# A nanobody interface with 2,4-dihydroxyhept-2-ene-1,7-dioic acid aldolase

The target is 2,4-dihydroxyhept-2-ene-1,7-dioic acid aldolase from Alphaproteobacteria, possibly a single domain of it.

Target sequence: MNRLITRGAVTTPTASRYLTQLCKHFAHKIPVEYGANSGRADFPGGSCHFDADDATLSLRLEADSEQSLQHIKAVVEDHLVRFGWRESLNITWESR

Starting nanobody, numbered sequentially along the chain: EVQLVESGGGLVQPGGSLRLSCAASGFTLSYYYMSWVRQAPGKGLEWIGRIYWRGTTIYNPSLKSLVTISRDNSKNTLYLQMNSLRAEDTATYYCARDGDFGPGFDYWGQGTTVTVSS

Here is the predicted structure of the unmutated complex.
């Protein structure tokens, strides 16, 4: 199976805060490296790259299988929505 | 105390359908990832699928066309709908509280047995 990639974005004025919050949380259980406006979390079977600017949190998921891709996607969505509950965040993923 | 109690197993004819239930107590089901797993006689454990916090479900590809996982948060109950059952689906079916974004199950039910036979 070829390596799978999908990209997502969420519009928010506090993208760097969410990036930091996600990365700090994931670092408790998986390898993570991050700074103020970029980060990478290494999940079983793939990875998620985060990029923040003043208006957008950008996501790039990379996985070795569709199952791994959907797992990482579900985990990131779950945590971002929970952390951003006051803003009613919506992640827009590219179609394959 | 955390408990998981499966029910709904029994004898079913080939081609039939069955819905299994897993009643959870001691925790809120929707705050955890939950899985269904089965074990056929003389075989190892086979993961069926997982439901995530927001209700996303992901399935073992070999079983995806046969099963649907759902839950009723008001009853704190997990379900496994199985369709088009065949003899090889004979197994003990377990629900398990899954690890969040790492592997591992920390609590299991006692299982409910499904027998598919004519």
């Amino acid at each position: 199976m070829n390596r799978l990639i999908t990209r997502g974005a969420v519009t928010t004025p506090t993208a760097s805060r969410y990036l930091t919050q996600l990365c700090k949380h994931f670092a408790h259980k998986i390898p993570v490296e991050y700074g103020a406006n970029s980060g990478r979390a290494d999940f079983p079977g793939g990875s998620c790259h985060f990029d923040a600017d003043d208006a957008t949190l950008s996501l790039r998921l990379e996985a070795d299988s569709e199952q791994s891709l959907q797992h990482i996607k579900a985990v990131v969505e779950d945590h971002l929505v929970r952390f951003g509950w006051r803003e009613s965040l919506n992640i827009t993923w590219e179609s394959r | 105390e955390v408990q998981l109690v499966e029910s709904g197993g029994g004898l079913v004819q080939p081609g039939g359908s069955l819905r299994l239930s897993c009643a959870a107590s001691g925790f809120t089901l929707s705050y955890y990832y939950m899985s269904w797993v089965r074990q056929a006689p003389g075989k190892g454990l086979e993961w069926i699928g997982r439901i995530y916090w927001r209700g996303t479900t992901i399935y073992n590809p070999s079983l995806k066309s046969l099963v649907t996982i759902s839950r009723d948060n008001s009853k704190n109950t997990l379900y496994l709908q199985m369709n088009s059952l065949r003899a090889e689906d004979t197994a003990t079916y377990y629900c398990a509280r899954d690890g969040d974004f790492g592997p591992g199950f920390d609590y299991w039910g006692q299982g409910t047995t499904v027998t598919v036979s004519s």

Every structure and binding outcome here comes from computation rather than experiment.

## CDR1 and CDR2 along the target helix

Where R54->Y is made in CDR2, predicted affinity falls far below that of the template, the best design so far and at this point the starting nanobody. Binder R54 forms a salt bridge with target E77, makes a backbone hydrogen bond to D78 and lies against D78 and V81. The mutant cannot be placed reliably on the target. Tyrosine has no positive charge to offer this acidic patch, which may explain the loss.

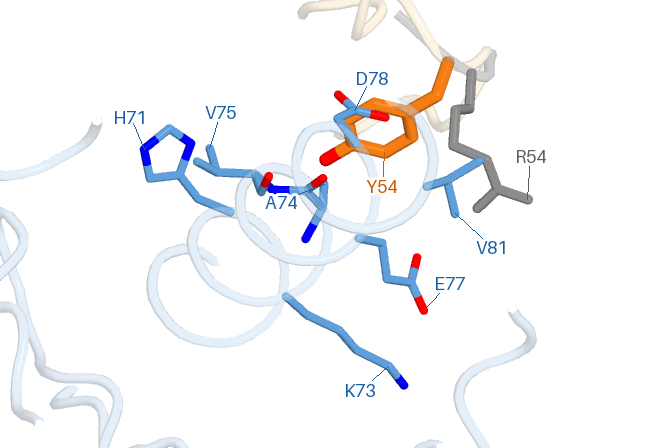
R54->Y overlaid on the template's pose near target E77, D78 and V81, with the old side chain gray, the new one orange and target residues blue. Dashes in these pictures mark polar contacts in a single prediction; the description keeps to bonds found in a majority of the models.

The Y33->V mutant, in CDR1, is predicted to bind much less tightly than the template. Binder Y33 rests against V75 and D78 of the target helix and hydrogen-bonds to D78. Valine gives no dependable model of the complex, but it is probably too short to fill this space and has no hydroxyl to donate a bond.

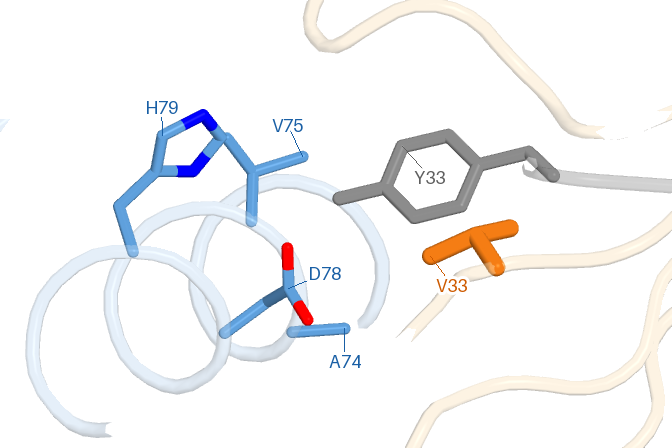
Y33->V beside target V75 and D78.

Carrying W53->L in CDR2, the nanobody is expected to be a weaker binder than the template. Binder W53 covers target D78, H79 and R82, with a backbone hydrogen bond to D78. The mutant's placement is uncertain. Leucine is hydrophobic too, but presumably cannot replace the broad, flat face of the indole ring.

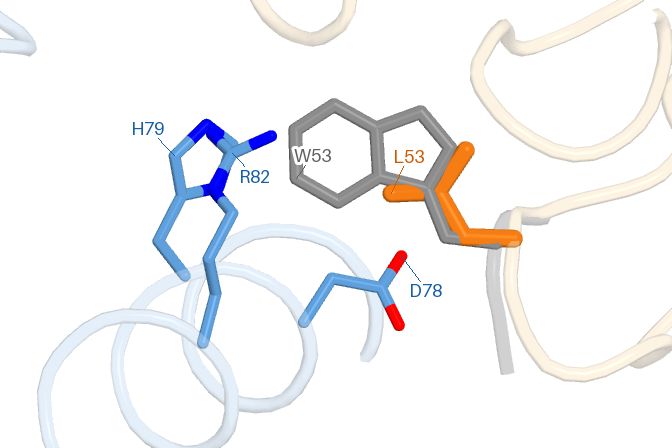
W53->L beside target D78, H79 and R82.

The computed effect of Y52->Q, also in CDR2, is strongly detrimental. Binder Y52 hydrogen-bonds to target H71 and leans on H71 and A74, whereas the mutant finds no convincing fit. Glutamine can form hydrogen bonds, so the result suggests that a flexible polar side chain is a poor substitute for the rigid phenol.

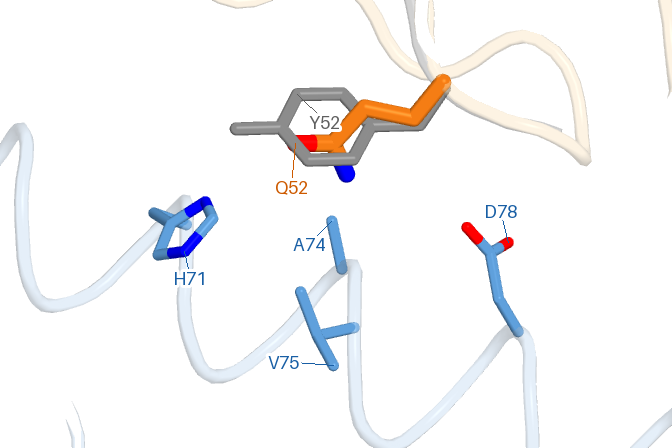
Y52->Q overlaid on the template's pose near target H71 and A74.

## CDR3 and the tyrosines at 33 and 52

G104->D in CDR3, compared with the template, is predicted to enhance affinity. Binder G104 has no lasting contact with the target, while aspartate just reaches target K29. Elsewhere, binder F101 gains a backbone hydrogen bond to target H71, and binder T56 loses contact with target A74. Attraction between carboxylate and lysine is a plausible contributor, although their contact is slight. This mutant becomes the template.

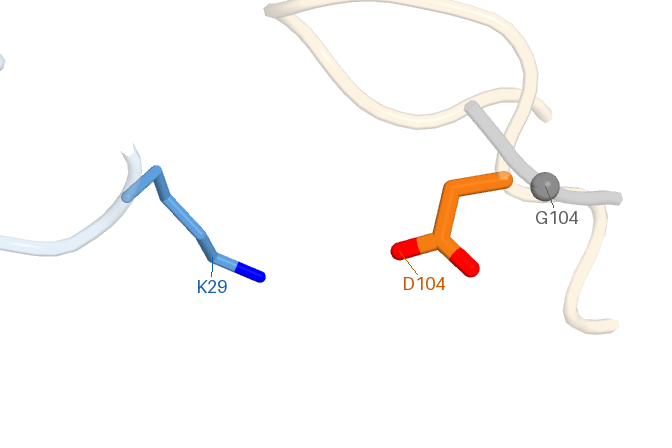
G104->D beside target K29.

Where Y33->A is made, modelled affinity drops steeply. No trustworthy complex emerges, but a methyl group is unlikely to reproduce the tyrosine's packing against target V75 and D78, and it cannot hydrogen-bond to D78. The template keeps Y33.

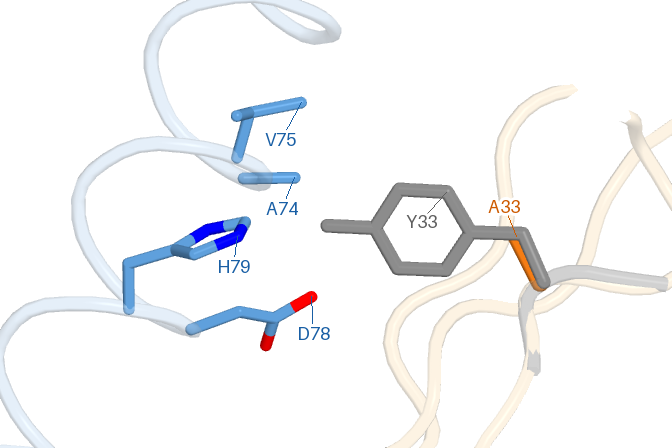
Y33->A overlaid on the template's pose near target V75 and D78.

The Y52->F mutant is predicted to bind far less tightly than the template. This swap retains the ring that meets target H71 and A74 and removes only the hydroxyl, yet the binding geometry becomes uncertain. Together with the glutamine result, this suggests that position 52 needs a hydrogen-bonding group held just where tyrosine presents it to H71.

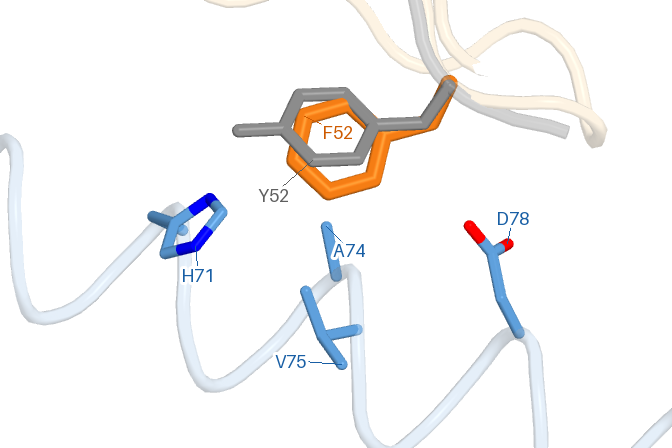
Y52->F overlaid on the template's pose near target H71 and A74.

Carrying F101->I in CDR3, the nanobody is expected to be a much stronger binder. In the template, binder F101 sits among target F26, K29, I30 and F43. Isoleucine keeps these neighbors and the backbone hydrogen bond to H71, and also reaches H25, while binder framework residue W47 loses a contact with target Q67. The compact, branched side chain may fit this largely hydrophobic pocket better, though the contacts alone hardly explain so large a gain. I101 joins D104 in the template.

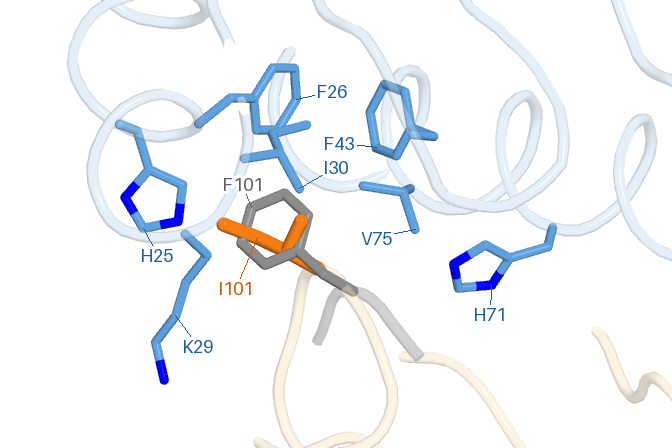
F101->I among target H25, F26, K29, I30 and F43.

## CDR2 from position 50 to 58

The predicted effect of R50->D on binding is severely detrimental. Binder R50 only grazes target H71, and the mutant has no reliable placement, so contacts leave the result unexplained. Reversing the charge may disturb the nanobody's own loops or its approach to a helix bearing acidic residues.

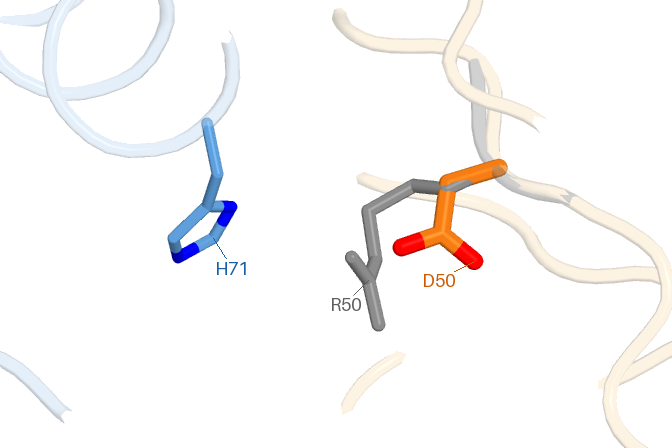
R50->D overlaid on the template's pose near target H71.

I58->Y, compared with the template, is predicted to reduce affinity greatly. Binder I58 nestles against target Q70 and H71, near the start of the helix. With tyrosine the model settles on no clear arrangement, perhaps because the long aromatic side chain does not fit where isoleucine does.

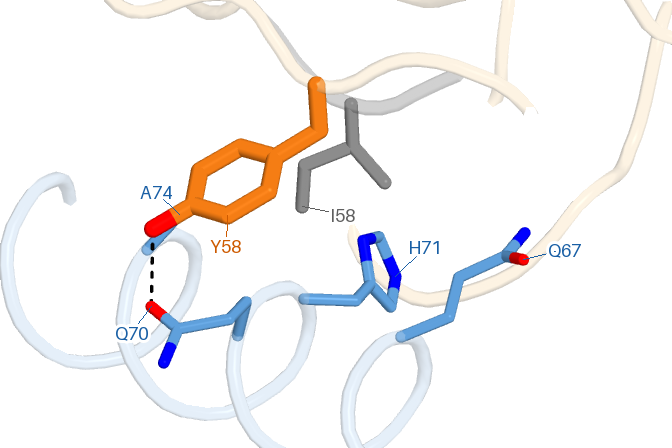
I58->Y beside target Q70 and H71.

Where R54->K is made, predicted affinity declines. Binder R54 pairs with target E77 and lies along D78 and V81, whereas lysine merely brushes D78. Neighboring binder W53 also loses its backbone hydrogen bond to D78. Positive charge alone therefore seems insufficient, and arginine's reach and flat guanidinium group probably matter too.

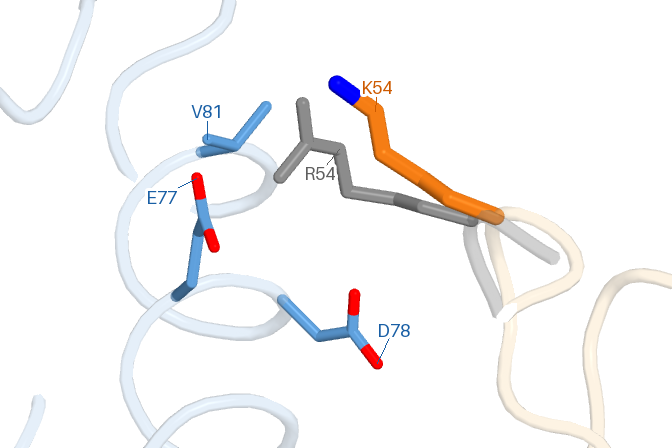
R54->K beside target E77, D78 and V81.

The I58->F mutant is computed to bind much less tightly than the template. Phenylalanine retains the contact with target Q70 but gives up H71. Changes extend to CDR3, where binder I101 parts from target H25 and binder D104 loses the salt bridge it makes with target K29 in the template. As with tyrosine, the ring may be too bulky, shifting the whole nanobody.

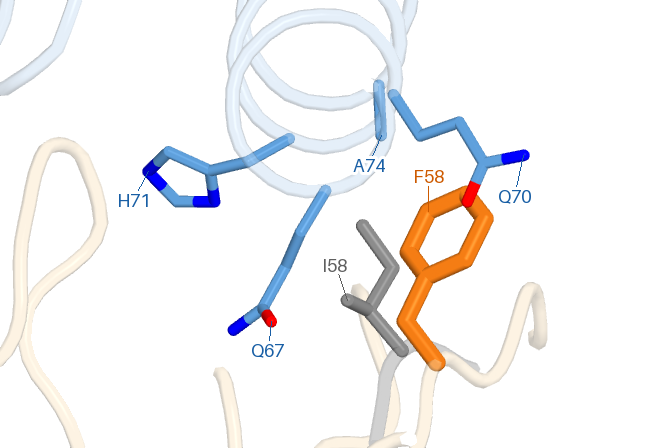
I58->F beside target Q70 and H71.

## Around target D78 and the binder's CDR3 loop

Carrying Y33->W, the nanobody is expected to be a far weaker binder than the template. The mutant yields no credible docking arrangement. Tryptophan is aromatic and can donate a hydrogen bond, but its larger ring and differently placed donor probably cannot match tyrosine's fit against target V75 and D78.

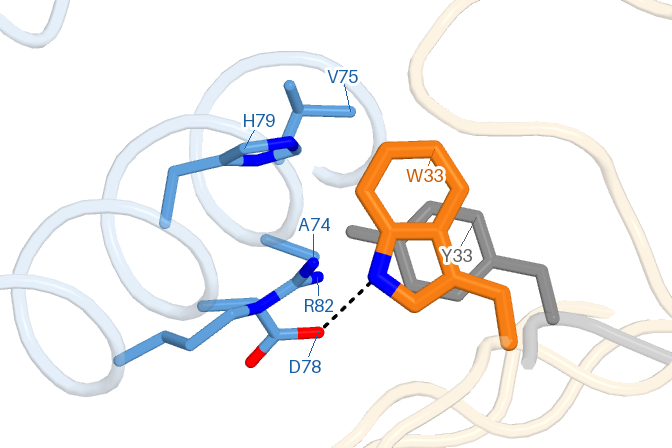
Y33->W beside target V75, D78 and H79.

The modelled effect of G102->T in CDR3 is favorable. Binder G102 has only a glancing contact with target H71, while threonine rests against P44 in a target loop. Its small branched side chain probably adds useful packing on the proline ring and may also stiffen CDR3. T102 is carried into the template alongside I101 and D104.

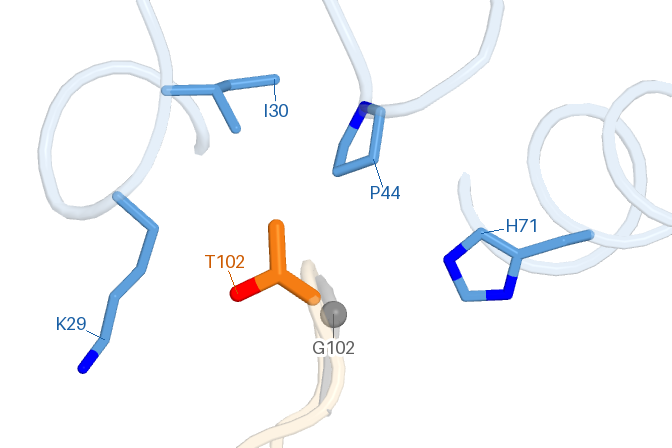
G102->T near target P44 and H71.

Y33->N, compared with this template, is predicted to reduce affinity sharply. Asparagine scarcely reaches target D78, losing the tyrosine's hydrogen bond and its packing against V75. Binder W53 also loses its backbone hydrogen bond to target D78 and its contact with H79. Y33 thus appears to help seat CDR2 as well as gripping the helix itself.

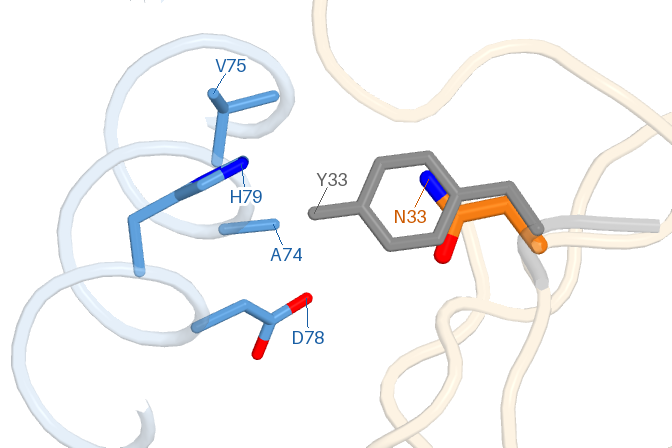
Y33->N beside target V75, D78 and H79.

Where R54->D is made, computed affinity plunges. The mutant's position on the target is unresolved, but the swap would replace a salt bridge to target E77 with a negative charge facing E77 and D78. Repulsion and lost reach are likely causes, consistent with the tyrosine and lysine mutants, which each lack part of arginine's chemistry.

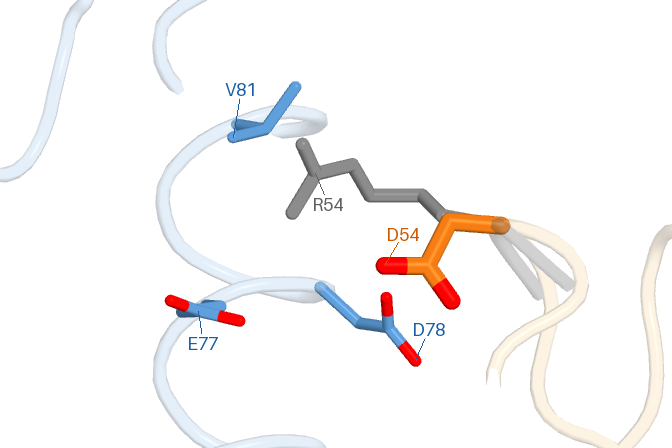
R54->D overlaid on the template's pose near target E77, D78 and V81.

The I101->L mutant is predicted to bind less tightly than the template. Leucine keeps the contacts with target F26 and K29 and the backbone hydrogen bond to H71, but loses H25 and I30. Because the side chains are isomers, the difference points to shape: branching next to the backbone seems to fill the pocket better. The template keeps I101.

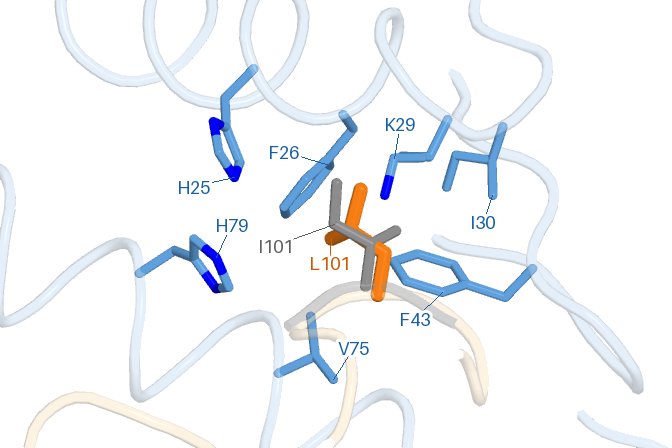
I101->L among target H25, F26, K29 and I30.

## The whole interface

The best design of the series carries F101->I + G102->T + G104->D. It is predicted to bind far better than the starting nanobody, and its interface is modelled with confidence.

Final sequence: EVQLVESGGGLVQPGGSLRLSCAASGFTLSYYYMSWVRQAPGKGLEWIGRIYWRGTTIYNPSLKSLVTISRDNSKNTLYLQMNSLRAEDTATYYCARDGDITPDFDYWGQGTTVTVSS

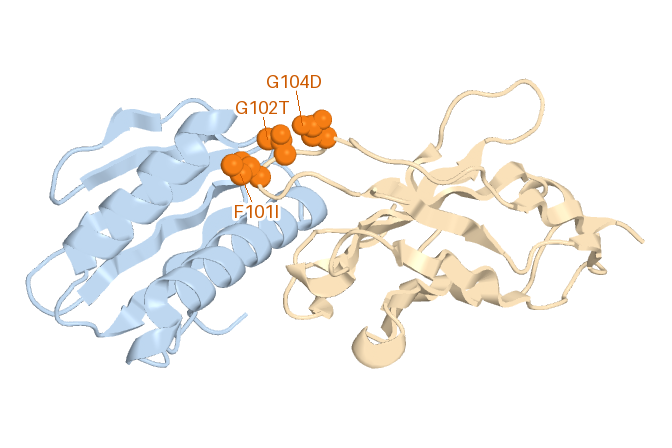
The final complex, with the target pale blue, the binder pale orange and side chains that differ from the start as orange spheres.

Along the target helix from Q70 to R82, the predictions favor closely matched side chains in CDR1 and CDR2. Binder Y33 and Y52 each supply a ring and a hydrogen bond, to target D78 and H71 respectively. Binder W53 offers a broad surface to target H79 and R82, binder R54 pairs with target E77, and compact binder I58 fits against target Q70 and H71.

In CDR3, they favor isoleucine at 101 for the pocket formed by target H25, F26, K29 and I30, threonine at 102 against target P44, and aspartate at 104 for a salt bridge to target K29. In the final model, binder D100 also hydrogen-bonds to target H25 and H79, and binder P61 touches target Q67, though no mutant tests either position.

The predictions disfavor aspartate at binder positions 50 and 54, aromatic rings at 58, leucine at 53, and either shrinking or enlarging Y33. Even the conservative swaps Y52->F, R54->K and I101->L lower predicted affinity, so this target appears to reward exact shape and hydrogen-bond geometry over general chemical resemblance.